Tuning a nanobody against a homeodomain-like domain

The target is a homeodomain-like domain from Alteromonadales bacteria. The starting binder, a 121-residue nanobody, sits against two of its helices and an adjoining loop, on a mix of hydrophobic and charged residues.

Target sequence: MEKLQTTDSRCLARRENNAQKRIRLLALAHFSEGHNRSEISNILKVSRTSINKWVSDFLERGLVGLEHKTSLVDLPP

Starting nanobody: QVQLVESGGRLVQTGGSLRLSCAASGDGVSRYTLGWFRQAPGKEREFVAAINKNGDDTYYADSVAGRFTISRDNAKNTVALQMNSLKPEDTAIYYCAAIPPGAIYLYEFYWGQGTQVTVSS

The two are predicted to dock like this:
Amino acid sequence: MEKLQTTDSRCLARRENNAQKRIRLLALAHFSEGHNRSEISNILKVSRTSINKWVSDFLERGLVGLEHKTSLVDLPP
Amino acid sequence: QVQLVESGGRLVQTGGSLRLSCAASGDGVSRYTLGWFRQAPGKEREFVAAINKNGDDTYYADSVAGRFTISRDNAKNTVALQMNSLKPEDTAIYYCAAIPPGAIYLYEFYWGQGTQVTVSS
């Protein structure tokens, strides 16, 4: 059953992607609420290094992996 | 309703300095993360710097780290970008941006009209 549709592999991949996407979205939401990196790290129990990377990636490249259709490069002047 | 008006863009020589300013107005704008982005001719708009509402946390693109400094004055609702050691690659239209609390999509940001910075050799 699971092998026929590779459901386990897809389910695990979707769960992993959703969990990564969820924690990154929460970090970005806290960032936009004005929290500093130390506060976000404490709230989400993730490293400051991860916070730096996710916020910097968002500011530099948009929501890569979350919303490819709406990026900084597509904003009108 | 948030409005952003940039000023201070001009022609400067390589190695020079320039300070950009952005006047932000609108209800609650003092609680917004503010930032600067830039767009060079033929290139995509890119992040430059951001500062949180309290001014106690800042972010910089790698290309400007150590040369540019973002600051804000919540009494005046202004954000500034001090640009030192300017290079021709810094030539661009610089846009002020405001990120409303809770925003996670770029279309939710407020944008200014831009101010031109040109760095000559």
């Amino acid at each position: 059953m699971e092998k026929l549709q590779t459901t386990d592999s897809r389910c695990l991949a979707r769960r992993e992607n959703n969990a990564q996407k969820r924690i990154r979205l929460l970090a970005l939401a806290h960032f936009s609420e004005g929290h500093n990196r130390s506060e976000i790290s404490n709230i989400l129990k993730v490293s400051r290094t991860s916070i730096n990377k996710w916020v910097s990636d968002f500011l530099e490249r948009g929501l890569v992996g979350l919303e490819h259709k709406t990026s900084l490069v597509d904003l009108p002047p | 309703q948030v409005q952003l008006v940039e000023s201070g863009g001009r022609l400067v020589q390589t190695g020079g300095s320039l300070r950009l300013s952005c006047a932000a107005s609108g209800d609650g704008v003092s609680r917004y993360t503010l930032g600067w982005f830039r767009q060079a001719p033929g290139k995509e708009r890119e992040f430059v710097a951001a500062i949180n509402k309290n001014g106690d946390d800042t972010y910089y693109a790698d290309s400007v780290a150590g040369r540019f400094t973002i600051s804000r004055d919540n009494a005046k609702n202004t954000v500034a970008l001090q640009m030192n050691s300017l290079k021709p690659e810094d030539t661009a239209i610089y846009y002020c941006a405001a990120i409303p609390p809770g925003a996670i999509y770029l279309y939710e940001f407020y944008w200014g009209q831009g101010t031109q910075v040109t760095v000559s050799s």

All structures and binding effects here are computed predictions, not measurements. Numbering is sequential along each chain, not an antibody scheme. Each step changes the nanobody, whose binding loops are CDR1 to CDR3, and is compared with the baseline, the best design so far.

1. What's the likely effect of aspartate 56 to serine with tyrosine 107 to phenylalanine? Result: Likely a loss in predicted binding. In CDR2, Ser56 keeps the hydrogen bond to target Asn36, while CDR3 position 107 loses only a faint touch on target Thr70. The pose shifts, but these contacts hardly explain the loss.

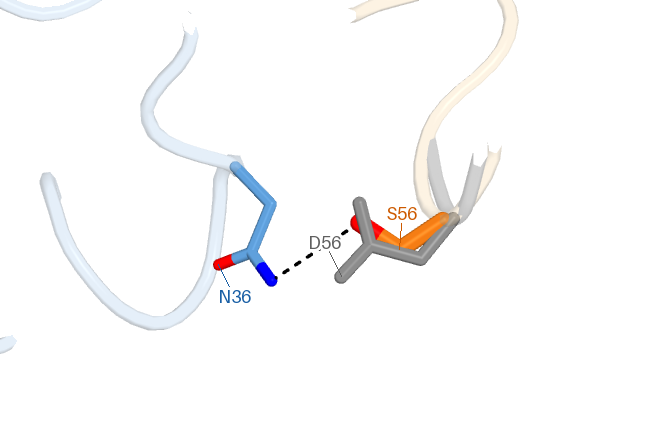
Aspartate 56 to serine beside target Asn36, with the old side chain gray, the new one orange and target residues blue. Throughout, dashed lines are the polar contacts of just the one model drawn; the description keeps to bonds found in a majority of the models.

2. Are tyrosine 59 to threonine and isoleucine 99 to tyrosine together expected to enhance binding? Result: No, predicted binding falls sharply. In the baseline, CDR2's Tyr59 lies against target Phe31, Arg37, Val55 and Leu59, and CDR3's Ile99 against Phe31 and Ser32. The variant has no reliable placement, perhaps because shrinking one side chain and enlarging the other spoils the fit around Phe31.

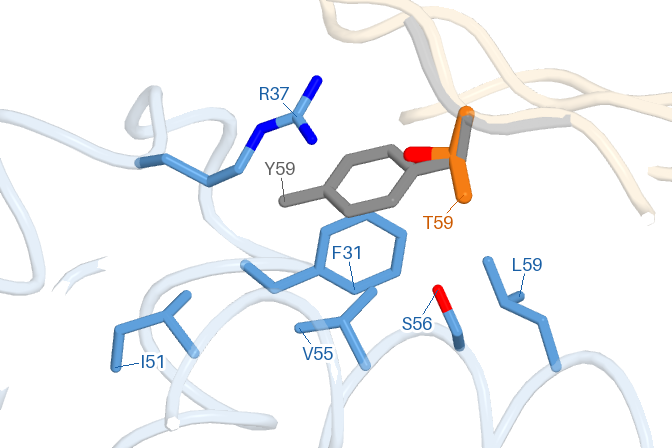
Tyrosine 59 to threonine on the earlier pose, near target Phe31, Arg37 and Val55.

3. How is binding affected by aspartate 57 to arginine with tyrosine 107 to lysine? Result: Very negatively, in the prediction. CDR2's Asp57 forms a salt bridge with target Arg37 and hydrogen-bonds to its backbone, whereas Tyr107 is peripheral. No dependable pose emerges. Setting arginine against arginine is a plausible cause, though the changes are not separated.

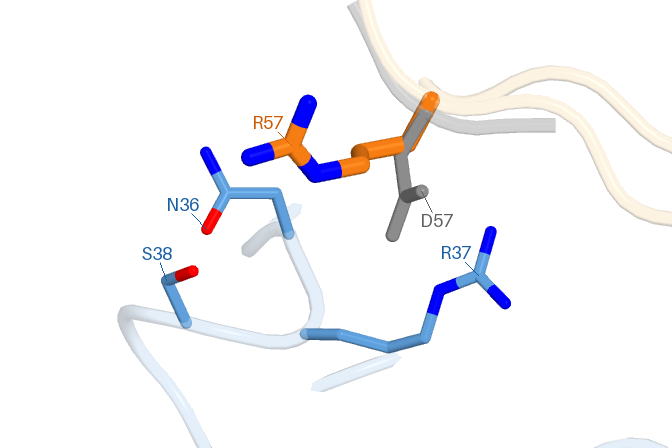
Aspartate 57 to arginine on the earlier pose, beside target Asn36, Arg37 and Ser38.

4. With tyrosine 105 changed to serine, would you expect a stronger or weaker binder? Result: Stronger, as modelled. This CDR3 position merely trades a graze of target Glu67 for one of Phe58. But the pose shifts: the binder's Gly102 gains a backbone hydrogen bond with target Ser9, and its Ile104 meets Ser9 and Leu12. Removing the ring may let the loop settle closer. This becomes the baseline.

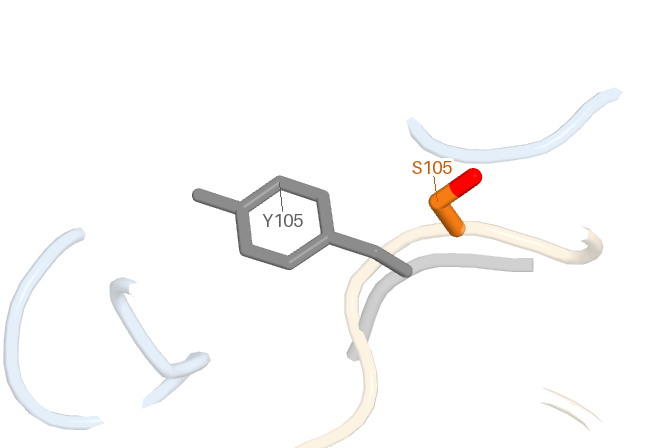
Tyrosine 105 to serine, with no target residue near enough to draw.

5. Is threonine 58 to isoleucine with tyrosine 59 to glycine worth synthesizing, going by predicted affinity? Result: No, it is expected to bind far worse. CDR2's Thr58 bonds to target Arg37 through its backbone, which isoleucine could also do. Glycine, however, removes the whole ring that covers target Phe31, Arg37, Asn52 and Val55. That seems the likelier reason the variant cannot be placed with confidence.

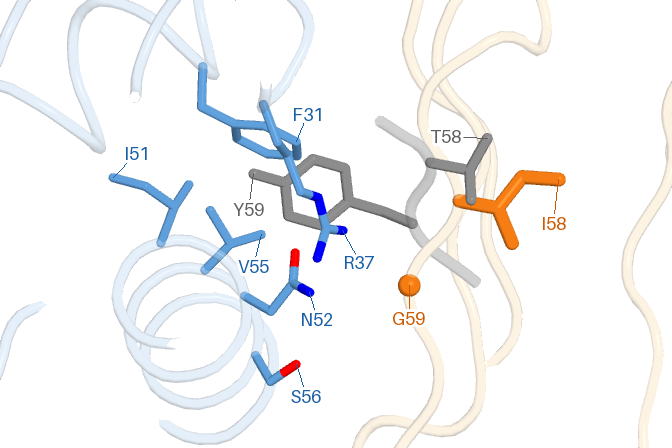
Threonine 58 to isoleucine and tyrosine 59 to glycine, near target Phe31, Arg37 and Val55.

6. Does threonine 33 to serine with alanine 103 to glycine do anything to binding? Result: Yes, it is predicted to weaken it greatly. Each change removes a methyl group. CDR1 position 33 goes from packing against target Phe31 to skimming it, and CDR3 position 103 loses a light touch on Leu28. Thinner packing or a floppier loop could be responsible.

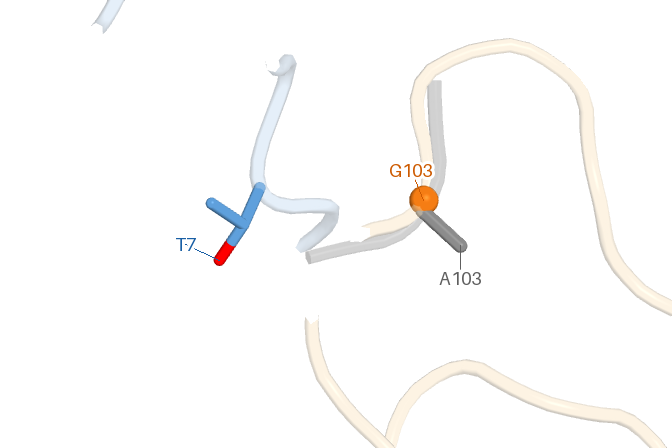
Alanine 103 to glycine, with target Thr7.

7. What's the likely effect of tyrosine 32 to methionine with glycine 102 to serine? Result: Likely a large loss in computed binding. CDR1 position 32 has no lasting target contact either way. Ser102 loses glycine's backbone hydrogen bonds to target Ser9 and Ser32, and as the pose moves, the binder's Ile104 leaves Ser9 and Leu12. This stretch of CDR3 may have no room for a side chain.

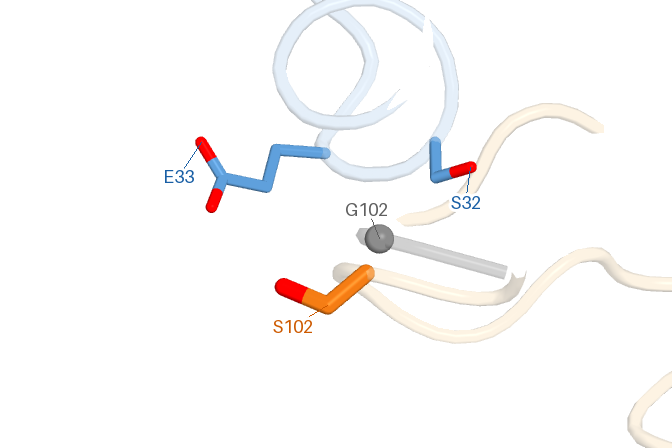
Glycine 102 to serine, near target Ser32 and Glu33.

8. Are proline 101 to alanine and isoleucine 104 to tyrosine together expected to enhance binding? Result: Yes, predicted binding improves. In CDR3, Ala101 rests against target Glu33, which proline only brushes. Tyr104 keeps isoleucine's contacts with target Asp8, Ser9, Leu12 and Leu63 and adds Thr7, while the binder's Gly102 bonds further to Ser9. A broader ring or a freer backbone could help, and both changes enter the baseline.

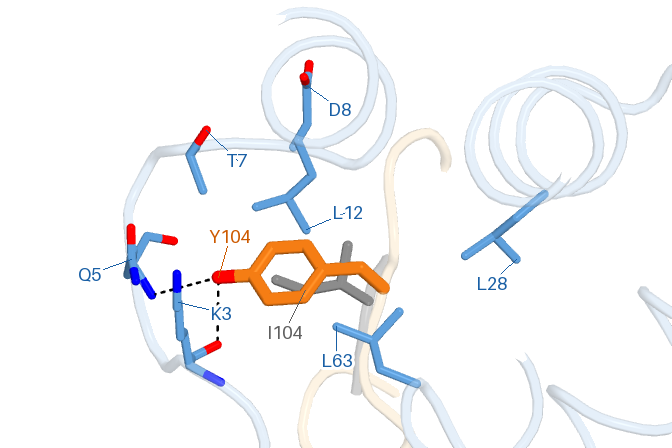
Isoleucine 104 to tyrosine, among target Thr7, Asp8, Leu12 and Leu63.

9. How is binding affected by glycine 102 to serine alone? Result: Very negatively, as computed. The backbone bonds to target Ser9 and Ser32 vanish, and the shifted binder loses packing on Phe31 and Leu59. Serine is thus enough to do the damage, probably because the loop needs glycine's smallness or backbone freedom.

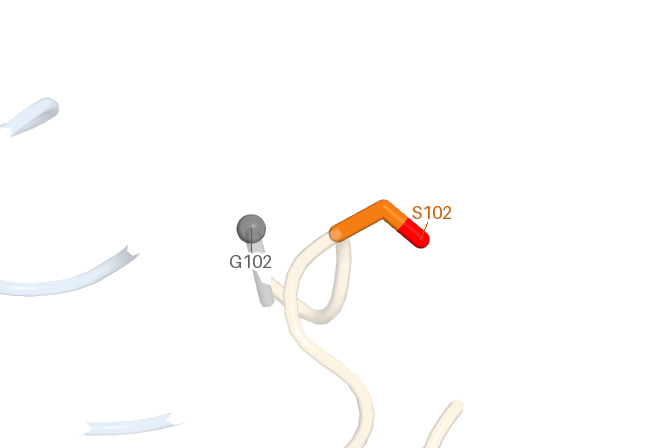
Glycine 102 to serine, with no target residue within drawing range.

10. With phenylalanine 109 changed to tyrosine, would you expect a stronger or weaker binder? Result: Much weaker, by prediction. CDR3's Phe109 packs against target Phe58 and Leu59, and Tyr109 hydrogen-bonds to the backbone of both. But the pose moves, costing the binder's Asn52 its bond to target Gly34, Ile99 its contact with Phe31, and Ala101 its contact with Glu33. Here the new bonds apparently do not repay the rearrangement.

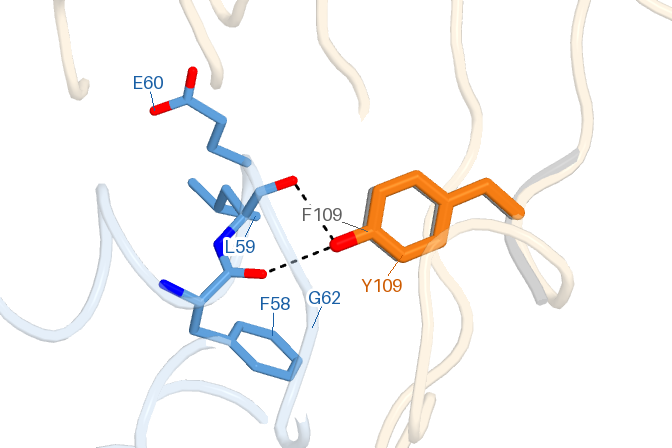
Phenylalanine 109 to tyrosine, beside target Phe58, Leu59 and Gly62.

11. Is tyrosine 59 to arginine worth synthesizing, judged on modelled affinity? Result: No, it is predicted to bind much worse. Arg59 keeps target Val55 and hydrogen-bonds to target Asn52, but it gives up Phe31 and brings positive charge close to Arg37. The pose shifts too. Repulsion and lost aromatic packing are plausible causes.

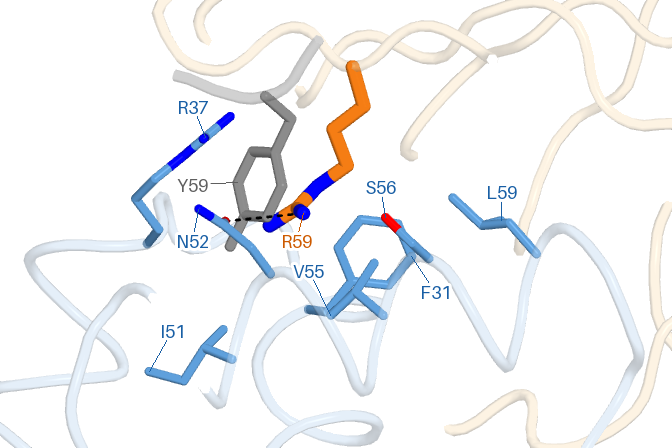
Tyrosine 59 to arginine, among target Phe31, Arg37, Asn52 and Val55.

12. Does threonine 33 to valine do anything to binding? Result: Not really, it is predicted to be neutral. Valine, similar in shape, keeps target Phe31 and adds Ser32, while the binder's framework Phe37 loses target Leu59. Threonine's hydroxyl appears dispensable, but the baseline keeps Thr33.

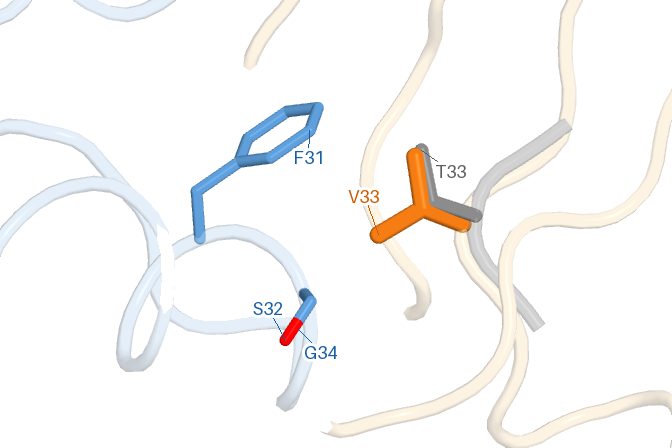
Threonine 33 to valine, near target Phe31, Ser32 and Gly34.

13. What's the likely effect of isoleucine 99 to valine with glycine 102 to lysine? Result: Likely a steep loss in modelled binding. The shorter Val99 no longer reaches target Phe31, and Lys102 forfeits the backbone bonds to Ser9 and Ser32 as the pose shifts. This fits a need for glycine, although valine may contribute.

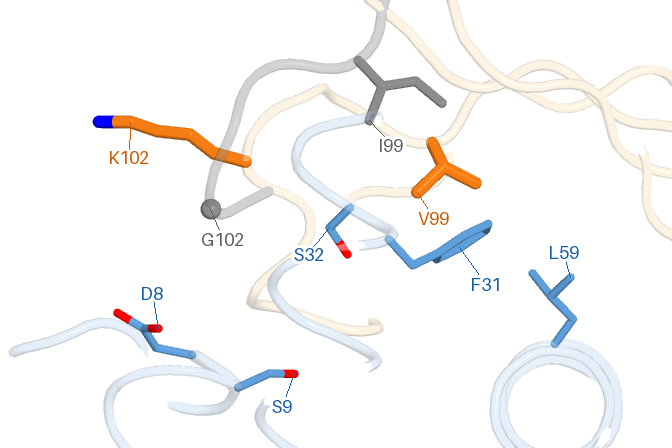
Isoleucine 99 to valine and glycine 102 to lysine, near target Ser9, Phe31 and Ser32.

14. Are serine 105 to asparagine and leucine 106 to tryptophan together expected to enhance binding? Result: No, they reduce predicted binding. Position 105 still only grazes target Phe58. Its CDR3 neighbour at 106 leaves Phe58 for Gly62, and the binder's Ile99 loses target Phe31. Tryptophan may be too bulky to sit where leucine does.

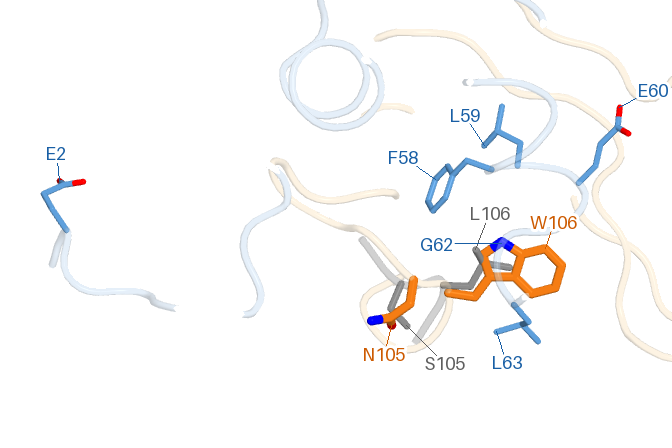
Serine 105 to asparagine and leucine 106 to tryptophan, near target Phe58 and Gly62.

15. How is binding affected by lysine 53 to arginine with serine 105 to isoleucine? Result: Very negatively, in the model. CDR2's Arg53 keeps target Gly34 and adds a bond to the Glu33 backbone. Ile105 makes no lasting contact, and the shifted CDR3 loses its Gly102 backbone pairing with target Ser9. Bulk at 105 may unsettle the loop, but arginine cannot be cleared.

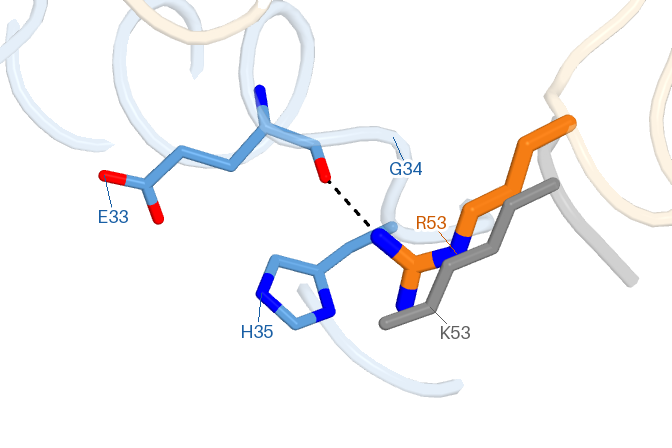
Lysine 53 to arginine, beside target Glu33, Gly34 and His35.

16. With threonine 33 changed to lysine and leucine 106 to arginine, would you expect a stronger or weaker binder? Result: Far weaker, as predicted. The original residues lie against target Phe31 and Phe58 respectively. Long, charged replacements probably suit these nonpolar contacts poorly, and no credible pose is found.

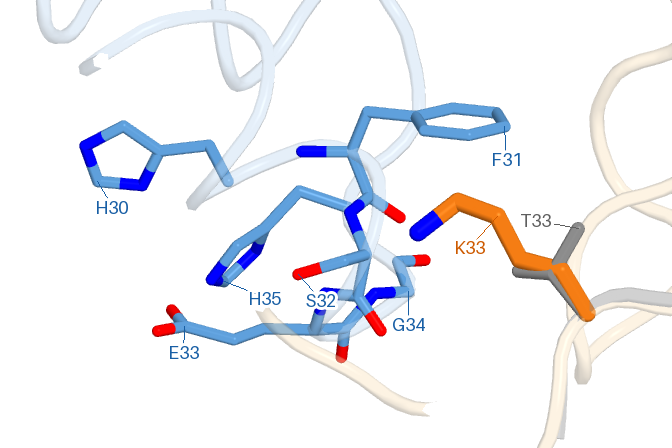
Threonine 33 to lysine on the earlier pose, near target Phe31, Ser32 and Glu33.

17. Is isoleucine 99 to phenylalanine with tyrosine 104 to asparagine worth synthesizing, going by computed affinity? Result: No, it is expected to bind far worse. Phe99 extends from target Phe31 to Ser32, Phe58 and Leu59. But Asn104 abandons tyrosine's whole patch, including Leu12 and Leu63, and only skims target Leu75. Either that lost packing or a pose displaced by phenylalanine could be to blame.

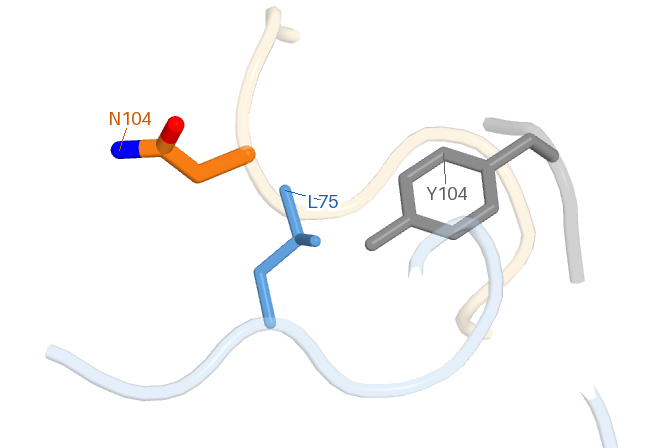
Tyrosine 104 to asparagine, with target Leu75.

18. Does glutamate 108 to aspartate with phenylalanine 109 to tyrosine do anything to binding? Result: Yes, it is predicted to strengthen it. Tyr109 hydrogen-bonds to the backbone of target Phe58, Leu59 and Gly62. In the shifted pose, CDR2 gains contacts with target Glu33, Gly34 and Leu59, though the binder's Ile99 leaves Phe31. Tyrosine alone fares badly in step 10, so Asp108 makes the difference. Like glutamate it has no steady target contact, so it may act through loop shape. The pair joins the baseline.

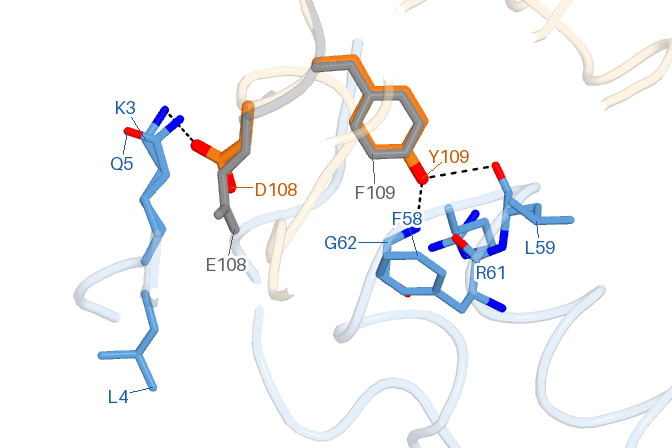
Glutamate 108 to aspartate and phenylalanine 109 to tyrosine, near target Phe58, Leu59 and Gly62.

19. What's the likely effect of threonine 33 to arginine with tyrosine 59 to phenylalanine? Result: Likely a large loss in predicted binding. Arg33 keeps target Phe31 and bonds to its backbone, but Phe59 loses target Asn52 and Leu59. The pose shifts, pulling the binder's Lys53 off target Glu33. Arginine's bulk, the missing hydroxyl or both may be responsible.

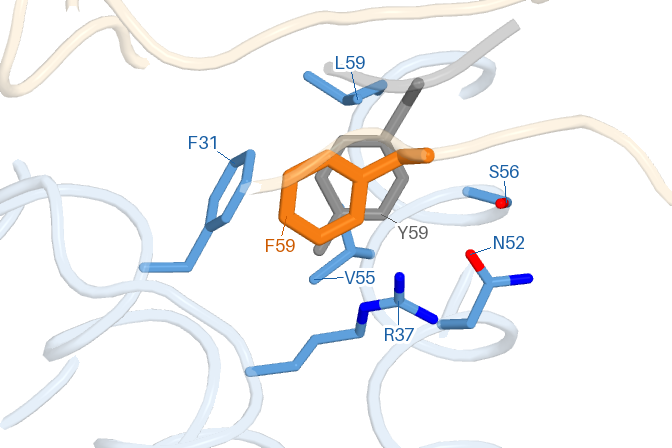
Tyrosine 59 to phenylalanine, among target Phe31, Arg37, Asn52 and Leu59.

The best design is that of step 18, carrying Ala101, Tyr104, Ser105, Asp108 and Tyr109. Its modelled interface is confident, and it is predicted to bind far better than the start.

Final nanobody: QVQLVESGGRLVQTGGSLRLSCAASGDGVSRYTLGWFRQAPGKEREFVAAINKNGDDTYYADSVAGRFTISRDNAKNTVALQMNSLKPEDTAIYYCAAIPAGAYSLYDYYWGQGTQVTVSS

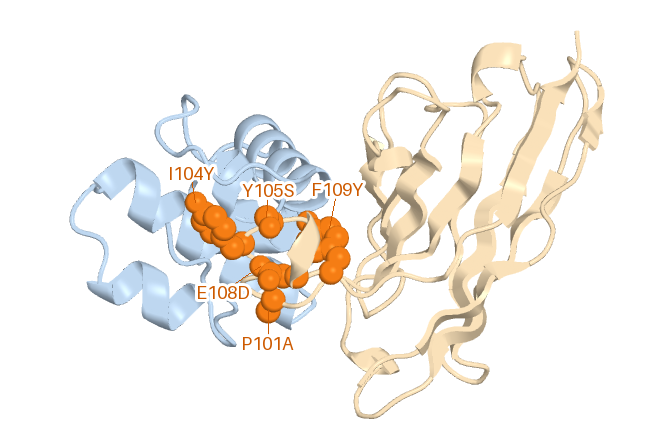
The final complex, with the target pale blue, the binder pale orange and the changed side chains as orange spheres.

The predictions favor keeping the binder's CDR2: Tyr59 across target Phe31, Arg37 and Val55, an acidic Asp57 opposite Arg37, and Asp56 bonded to Asn36. Framework Phe47 covers target Leu59 and Glu60. Binder position 33 suits a compact, branched threonine or valine against Phe31.

In CDR3, they favor isoleucine at 99, glycine at 102, a small serine at 105 and leucine at 106. Tyr104, carried in with Ala101, ends up against target Val64, hydrogen-bonded to Glu67 and the backbone of Leu63 and Val64. Tyr109 bonds to the target backbone from Phe58 to Gly62, but pays off only alongside Asp108.

The predictions disfavor positive charge near target Arg37, losing the ring at binder position 59 and adding a side chain at 102. Long charged residues at 33 or 106 are also suspect, though tested only in pairs. An extra hydrogen bond is no guarantee of gain when it displaces the rest of the interface.